The target is the Ig-like V-type domain of endothelial cell-selective adhesion molecule from Macaca fascicularis.

Target sequence: ELQLHLPANQLQAVEGGEVVLPAWYTLHAEVSSAQPGEVPFVMWFFKDKEKEDQVLSYINGVTTSKPGVSLVYSMPSRNLSLRLEGLQEKDSGPYSCSVNVQDKNGQASGHSIK

Starting minibinder: SRNVFKVSARDFLRAAERAEDLDLPEHVKRAYRRVREWLEELRRRVSLENINLYILYDEEGDMYVFVKYREGDETRHGLFKFPQ

Backbone model:
Amino acid sequence: ELQLHLPANQLQAVEGGEVVLPAWYTLHAEVSSAQPGEVPFVMWFFKDKEKEDQVLSYINGVTTSKPGVSLVYSMPSRNLSLRLEGLQEKDSGPYSCSVNVQDKNGQASGHSIK
Amino acid sequence: SRNVFKVSARDFLRAAERAEDLDLPEHVKRAYRRVREWLEELRRRVSLENINLYILYDEEGDMYVFVKYREGDETRHGLFKFPQ
Repeated sequence: ELQLHLPANQLQAVEGGEVVLPAWYTLHAEVSSAQPGEVPFVMWFFKDKEKEDQVLSYINGVTTSKPGVSLVYSMPSRNLSLRLEGLQEKDSGPYSCSVNVQDKNGQASGHSIK
Repeated sequence: SRNVFKVSARDFLRAAERAEDLDLPEHVKRAYRRVREWLEELRRRVSLENINLYILYDEEGDMYVFVKYREGDETRHGLFKFPQ
């Protein structure tokens, strides 16, 4: 069973600054770290008013992201925390994460940057 | 983003109608057939405007279709994998 954890909180940042959006998943209650061969499919989204776009993906060993967007931990990892740098006012808004591991899915929306 | 193509459910279904007639790789045709079938069932309970698809290809040419949709107050998603 896969559970994705995004603490529901509002994060504050200054223009040009950096923020980390914490995120991690659990797959088995008794196992806290990734097993051999465990590779997550990860998508991070940002919603600007009514438009939702992908800002980062990790698929089959390859990370693709918009400028100033990165993962805090080297992949593969159960910690999916997102780093945003060079922040501008347009980056204010809600972020969400989706993950898939071995046909199990998790999604959560919880971060909001002011 | 380079390796991610966002496609509306409507445009995907339109492309799927033509897929068998085009010179496309077989796994891509399988993707259109399988995802179209799934979307036709999903649209019976979820409006197409609440369904977003993201098409991804890896370096080996394998095709992935990530689907994200809203059903009531819940956001749901799925991933389809189509090996070359």

Nothing here is measured in an assay: the structures and all effects on binding are a model's predictions.

## Mutant 1: E60D

E60D leaves predicted binding about the same, so the start remains the working design. The binder's loop residue Glu60 has no stable partner, and the shorter Asp, with the same charge, only grazes target Asn60.

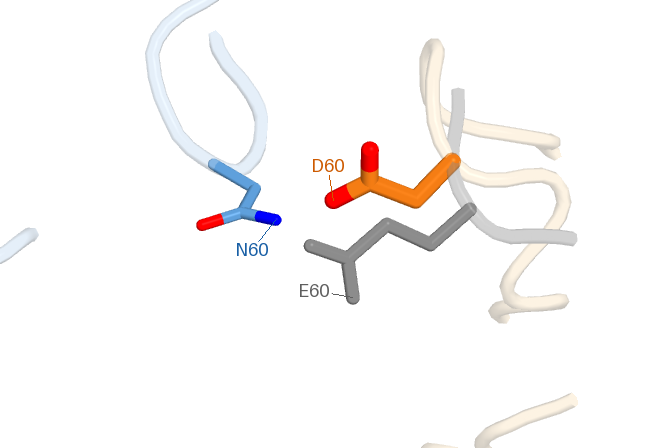
E60D beside target Asn60, with the old side chain in gray, the new one in orange and the target in blue. Throughout, dashed lines are the polar contacts of just the one model drawn; the text follows the consensus of the predictions, so the two can differ.

## Mutant 2: E59K

E59K gives a better predicted binder and becomes the working design. In the same loop, Glu59 only brushes target Val62, whereas Lys rests against it. Lysine's longer hydrocarbon stem probably suits valine, though the charge reversal may also matter.

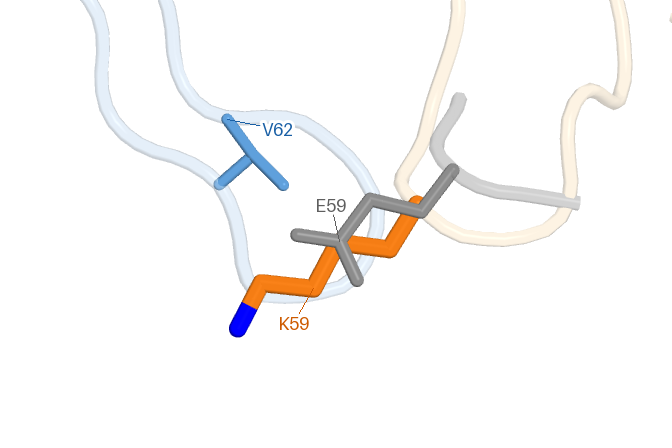
E59K next to target Val62.

## Mutant 3: R30E+A31G+L56I

R30E+A31G+L56I is computed to be unfavorable and is dropped. Binder Arg30 and Ala31 sit in the second helix without lasting target contacts, while Leu56, on the second strand, meets target Phe41. The mutant cannot be placed reliably, and either altered packing or a helix loosened by glycine could be responsible.

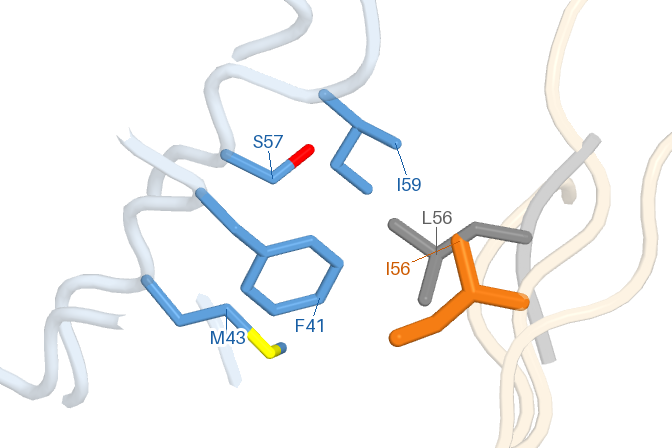
L56I with target Phe41, Met43, Ser57 and Ile59.

## Mutant 4: Y64M

Y64M makes a much poorer predicted binder. Tyr64, on the binder's third strand, lies against target Ile59, and with Met the model finds no convincing complex. A flexible chain may be a poor substitute for a flat ring over that isoleucine.

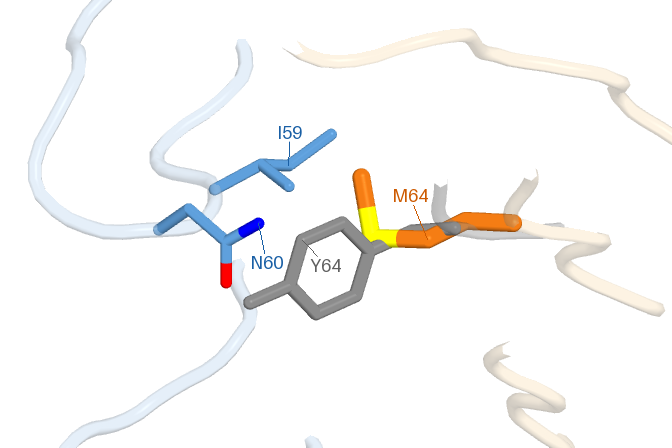
Y64M near target Ile59 and Asn60.

## Mutant 5: Y54K

Y54K is computed to be strongly unfavorable. The binder's second-strand Tyr54 covers target Met43, Phe45 and Gln54. The mutant's binding mode is uncertain, but trading a ring for a charge on this largely nonpolar patch is probably costly.

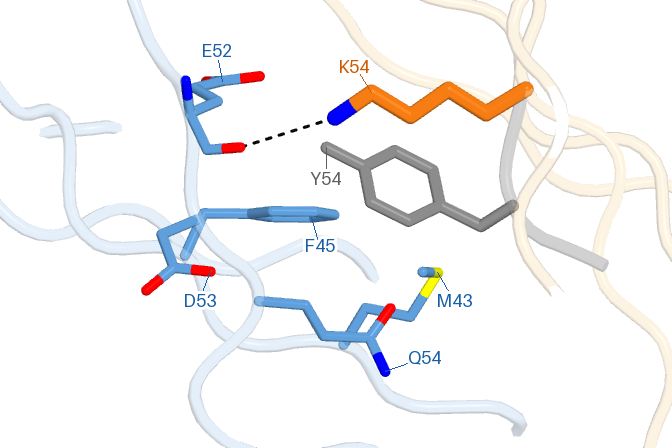
Y54K with target Met43, Phe45 and Gln54.

## Mutant 6: K59S+Y64F+R76T

K59S+Y64F+R76T is a far poorer predicted binder. In the working design, Lys59 contacts target Val62, Tyr64 contacts target Ile59, and Arg76 skims target Gln107. No dependable complex emerges for the mutant. Phe keeps the ring and loses the hydroxyl, but with three simultaneous mutations that loss cannot be singled out.

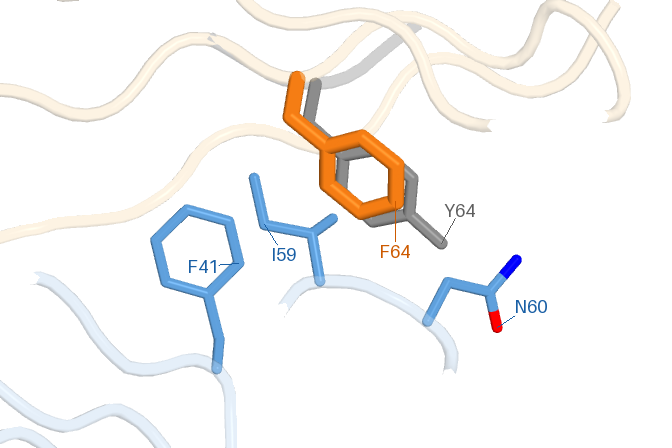
Y64F with target Phe41, Ile59 and Asn60.

## Mutant 7: K68M

The computed effect of K68M is unfavorable. From the binder's third strand, Lys68 leans on target Phe45, forms a salt bridge with target Glu52 and hydrogen-bonds to target Ser96. Met can mimic the greasy stem but not the charged tip, which may be why no clear bound arrangement appears.

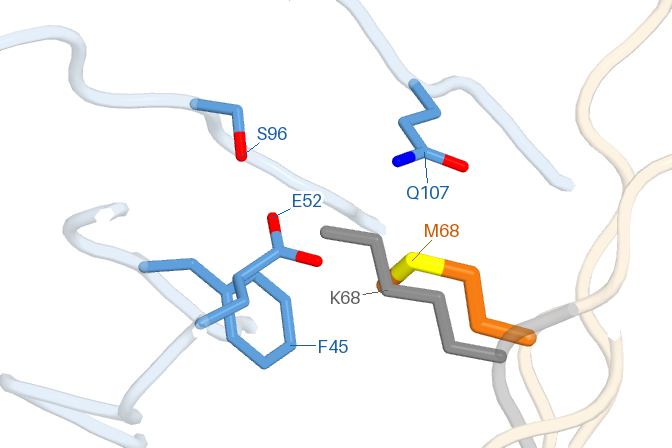
K68M among target Phe45, Glu52 and Ser96.

## Mutant 8: L56V

L56V yields a poorer predicted binder. Binder Leu56 reaches target Phe41, while Val touches target Ile59 instead. Both side chains are hydrophobic, so leucine's reach and shape seem to be what counts.

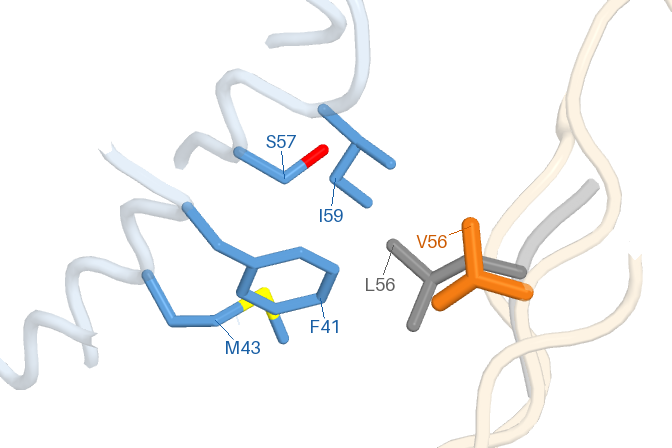
L56V with target Phe41 and Ile59.

## Mutant 9: L79V

L79V is computed to be highly unfavorable. Leu79, on the binder's fourth strand, sits against target Phe41 and Asn100. The mutant has no trustworthy docked structure, but valine is plausibly too short to fill that space.

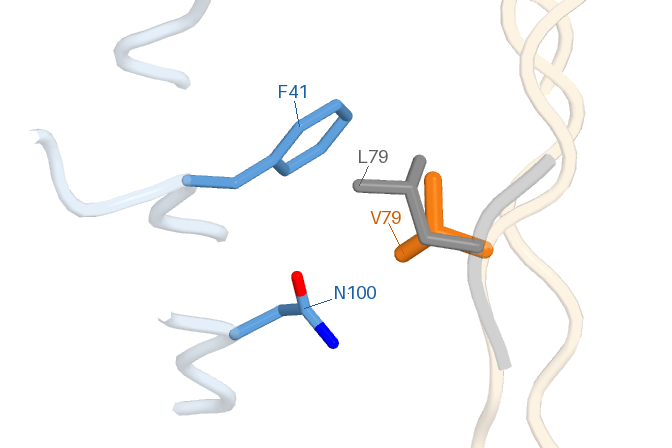
L79V beside target Phe41 and Asn100.

## Mutant 10: H77Q

With H77Q the design is a better predicted binder, and the mutation is kept. Fourth-strand His77 lies along target Ser98, Asn105, Gly106 and Gln107, hydrogen-bonding to the last. Gln stays against target Asn105 and hydrogen-bonds to target Ser98 and the backbone of Val99 and Gly106. Its flexible amide, both donor and acceptor, appears to match these polar groups better.

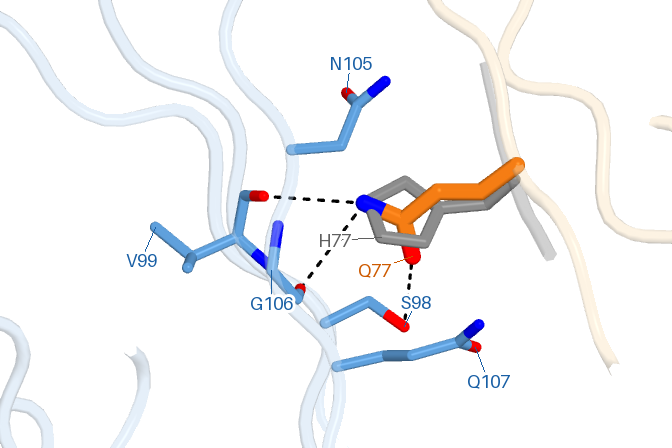
H77Q with target Ser98, Val99, Asn105, Gly106 and Gln107.

## Mutant 11: Q77Y

Q77Y produces a much poorer predicted binder. It removes the amide that bonds to target Ser98, Val99 and Gly106, and the model no longer settles on a complex. Tyrosine is probably too bulky and rigid to reproduce those bonds.

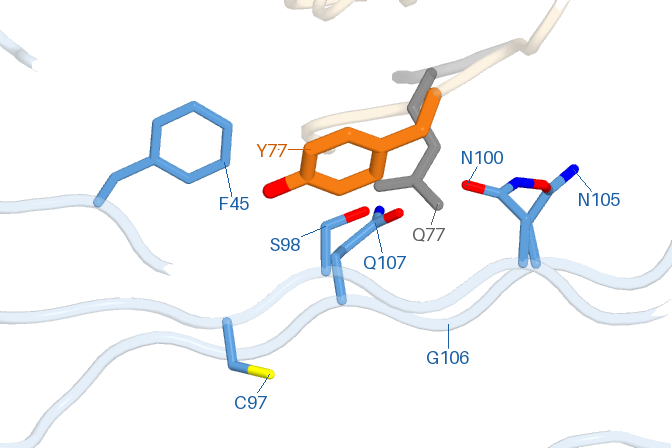
Q77Y near target Ser98, Asn100, Asn105 and Gly106.

## Mutant 12: N3R

N3R is computed to be unfavorable. Asn3, in the binder's N-terminal loop, touches and hydrogen-bonds to target Thr64, whereas Arg finds no lasting partner. The long side chain likely overshoots a hydroxyl that the short amide can meet.

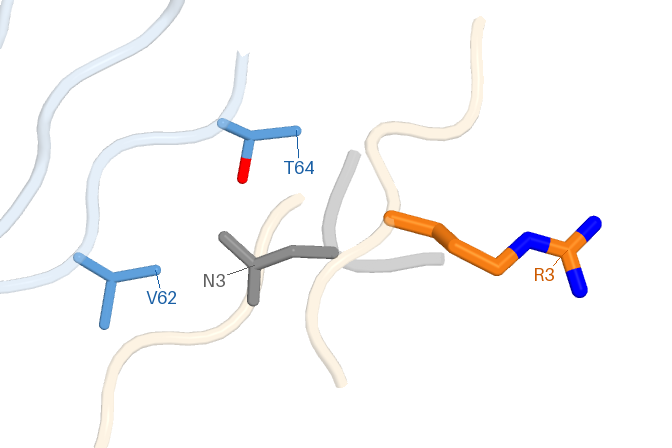
N3R near target Val62 and Thr64.

## Mutant 13: E60D

E60D, now on a working design carrying E59K+H77Q, is computed to be favorable and is kept. Binder Glu60 hardly reaches target Asn60, but Asp hydrogen-bonds to it, and binder Lys59 gains a backbone-to-backbone bond with the same residue. Binder Asn3 also trades its bond to target Thr64 for contact with target Val62. Since this mutation was neutral earlier, its value seems to depend on the background, perhaps on the neighboring lysine.

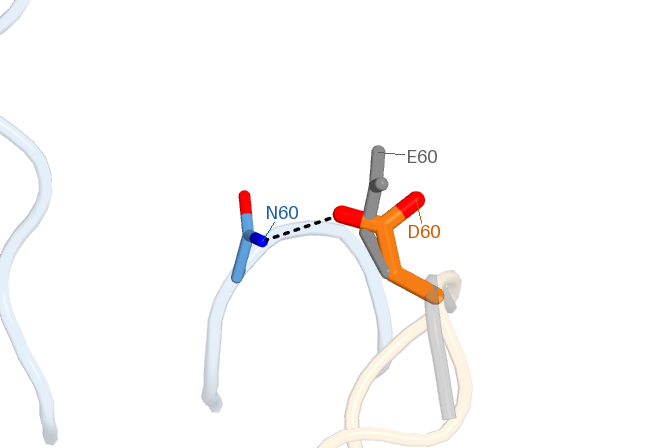
E60D next to target Asn60.

## Mutant 14: V4N+Y64W+R76K

V4N+Y64W+R76K is a better predicted binder, and all three mutations carry forward. In the binder's N-terminal loop, Val4 rests on target Gln54 and Thr64, while Asn hydrogen-bonds to target Ser57 and Thr64. Binder Trp64 keeps a ring on target Ile59, and Lys76 gives up arginine's faint contact with target Gln107.

Some packing is lost elsewhere: binder Asn3 on target Val62, binder Tyr54 on target Gln54, and binder Lys59 on target Asn60. The new hydrogen bonds or the larger ring could outweigh this, but no mutant separates them.

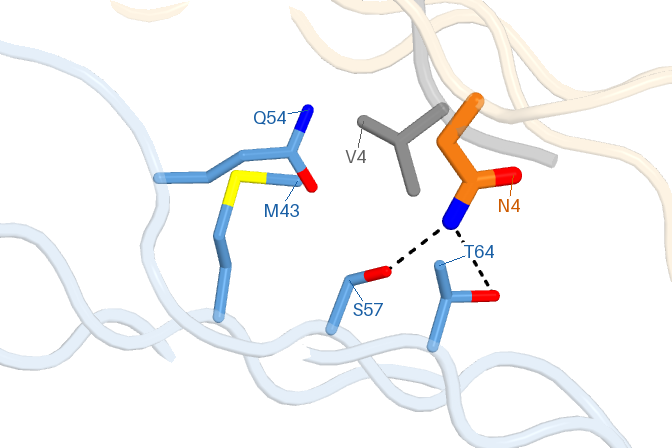
V4N with target Gln54, Ser57 and Thr64.

## Mutant 15: K68S

K68S is computed to be very unfavorable. Ser scarcely reaches target Glu52, losing lysine's salt bridge and its contact with target Phe45. Binder Phe66 picks up Phe45 but leaves target Ser98, and binder Gln77 loses its bond to target Val99. Removing both length and charge appears to unsettle the neighbors too.

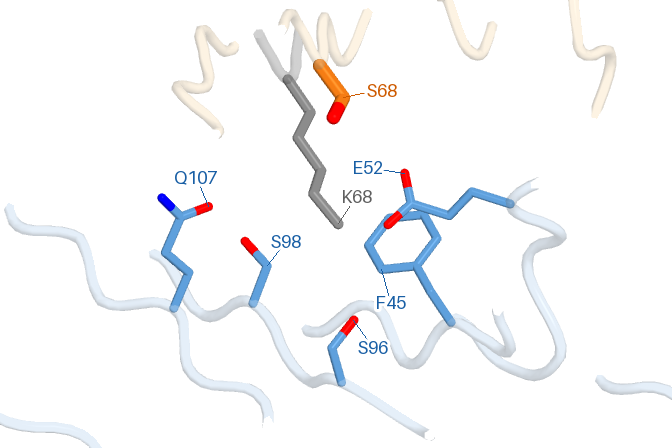
K68S with target Phe45, Glu52 and Ser98.

## Mutant 16: Q77F

Q77F gives a far poorer predicted binder. Phe fits against target Ser98, Asn100 and Asn105 but cannot make glutamine's hydrogen bond to the target's Val99 backbone. Bonds from binder Asn4 to target Thr64 and binder Lys59 to target Asn60 also disappear. As with Tyr, a large ring seems unable to replace the amide.

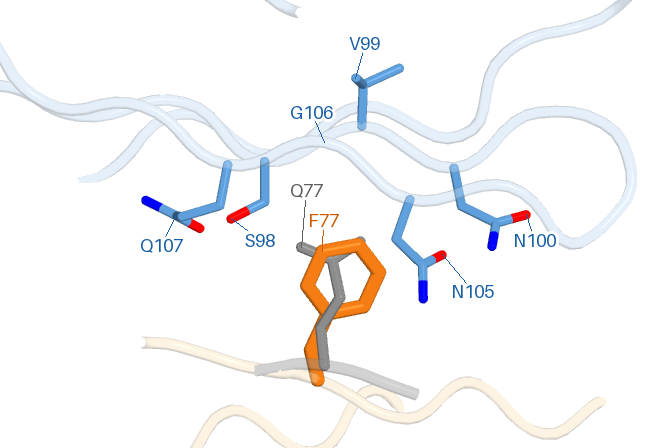
Q77F among target Ser98, Val99, Asn100 and Asn105.

## Mutant 17: K59G

The computed effect of K59G is sharply unfavorable. Gly keeps the backbone bond to target Asn60, while binder Asn4 loses its bond to target Thr64 and binder Phe66 gains contact with target Phe45. These shifts do not explain so large a drop; glycine may make the loop too flexible.

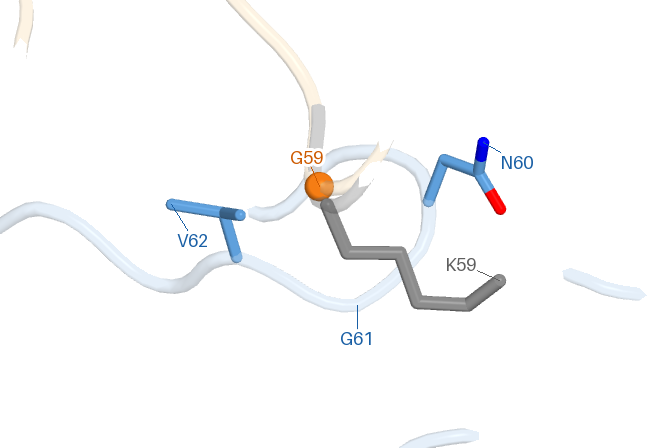
K59G beside target Asn60, Gly61 and Val62.

## Mutant 18: K68Q

K68Q is a poorer predicted binder. Gln still lies on target Phe45 and hydrogen-bonds to target Ser98 and Gln107, but the salt bridge to target Glu52 is gone. Among other shifts, binder Asn4 exchanges target Thr64 for Gln54, and binder Phe66 leaves target Ser98. Together with Met and Ser, this suggests that the charge matters and that a long neutral side chain only limits the loss.

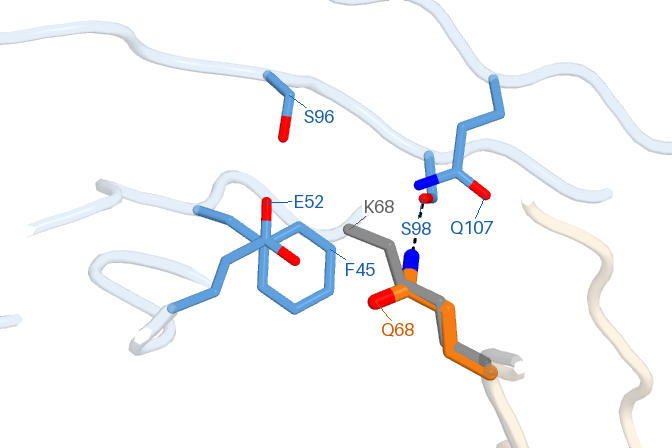
K68Q with target Phe45, Glu52, Ser98 and Gln107.

## What the predictions favor

The best design is mutant 14, which carries V4N+E59K+E60D+Y64W+R76K+H77Q. It is a far better predicted binder than the start, with a confidently modelled interface.

Final sequence: SRNNFKVSARDFLRAAERAEDLDLPEHVKRAYRRVREWLEELRRRVSLENINLYILYDKDGDMWVFVKYREGDETKQGLFKFPQ

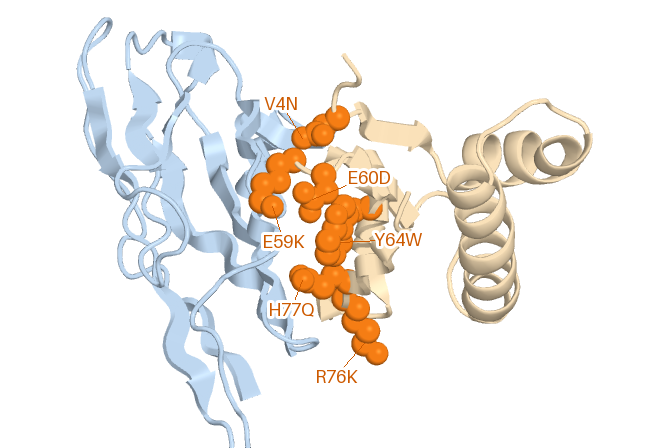
The final complex, with the target in pale blue, the binder in pale orange and side chains that differ from the start as orange spheres.

The predictions favor a binder sheet with a hydrophobic center: Tyr54, Leu56, Trp64, Phe66 and Leu79 together cover target Phe41, Met43, Phe45 and Ile59. They prefer aromatic rings at binder positions 54 and 64, and leucine's reach at 56 and 79.

Around that center they favor specific polar partners. Binder Lys68 pairs with target Glu52, whose backbone also bonds to binder Lys6. The amides of binder Gln77 and Asn4 meet the target's Val99 backbone and its Ser57 and Thr64, respectively. The binder's Asp58 and Lys59 backbone hold target Asn60, and Asp is preferred at binder position 60, although its own hydrogen bond does not persist in the final model.

The changes to avoid, on these predictions, are valine at 56 or 79, lysine at 54, methionine at 64, a neutral residue at 68, a large aromatic at 77, glycine at 59 and arginine at 3.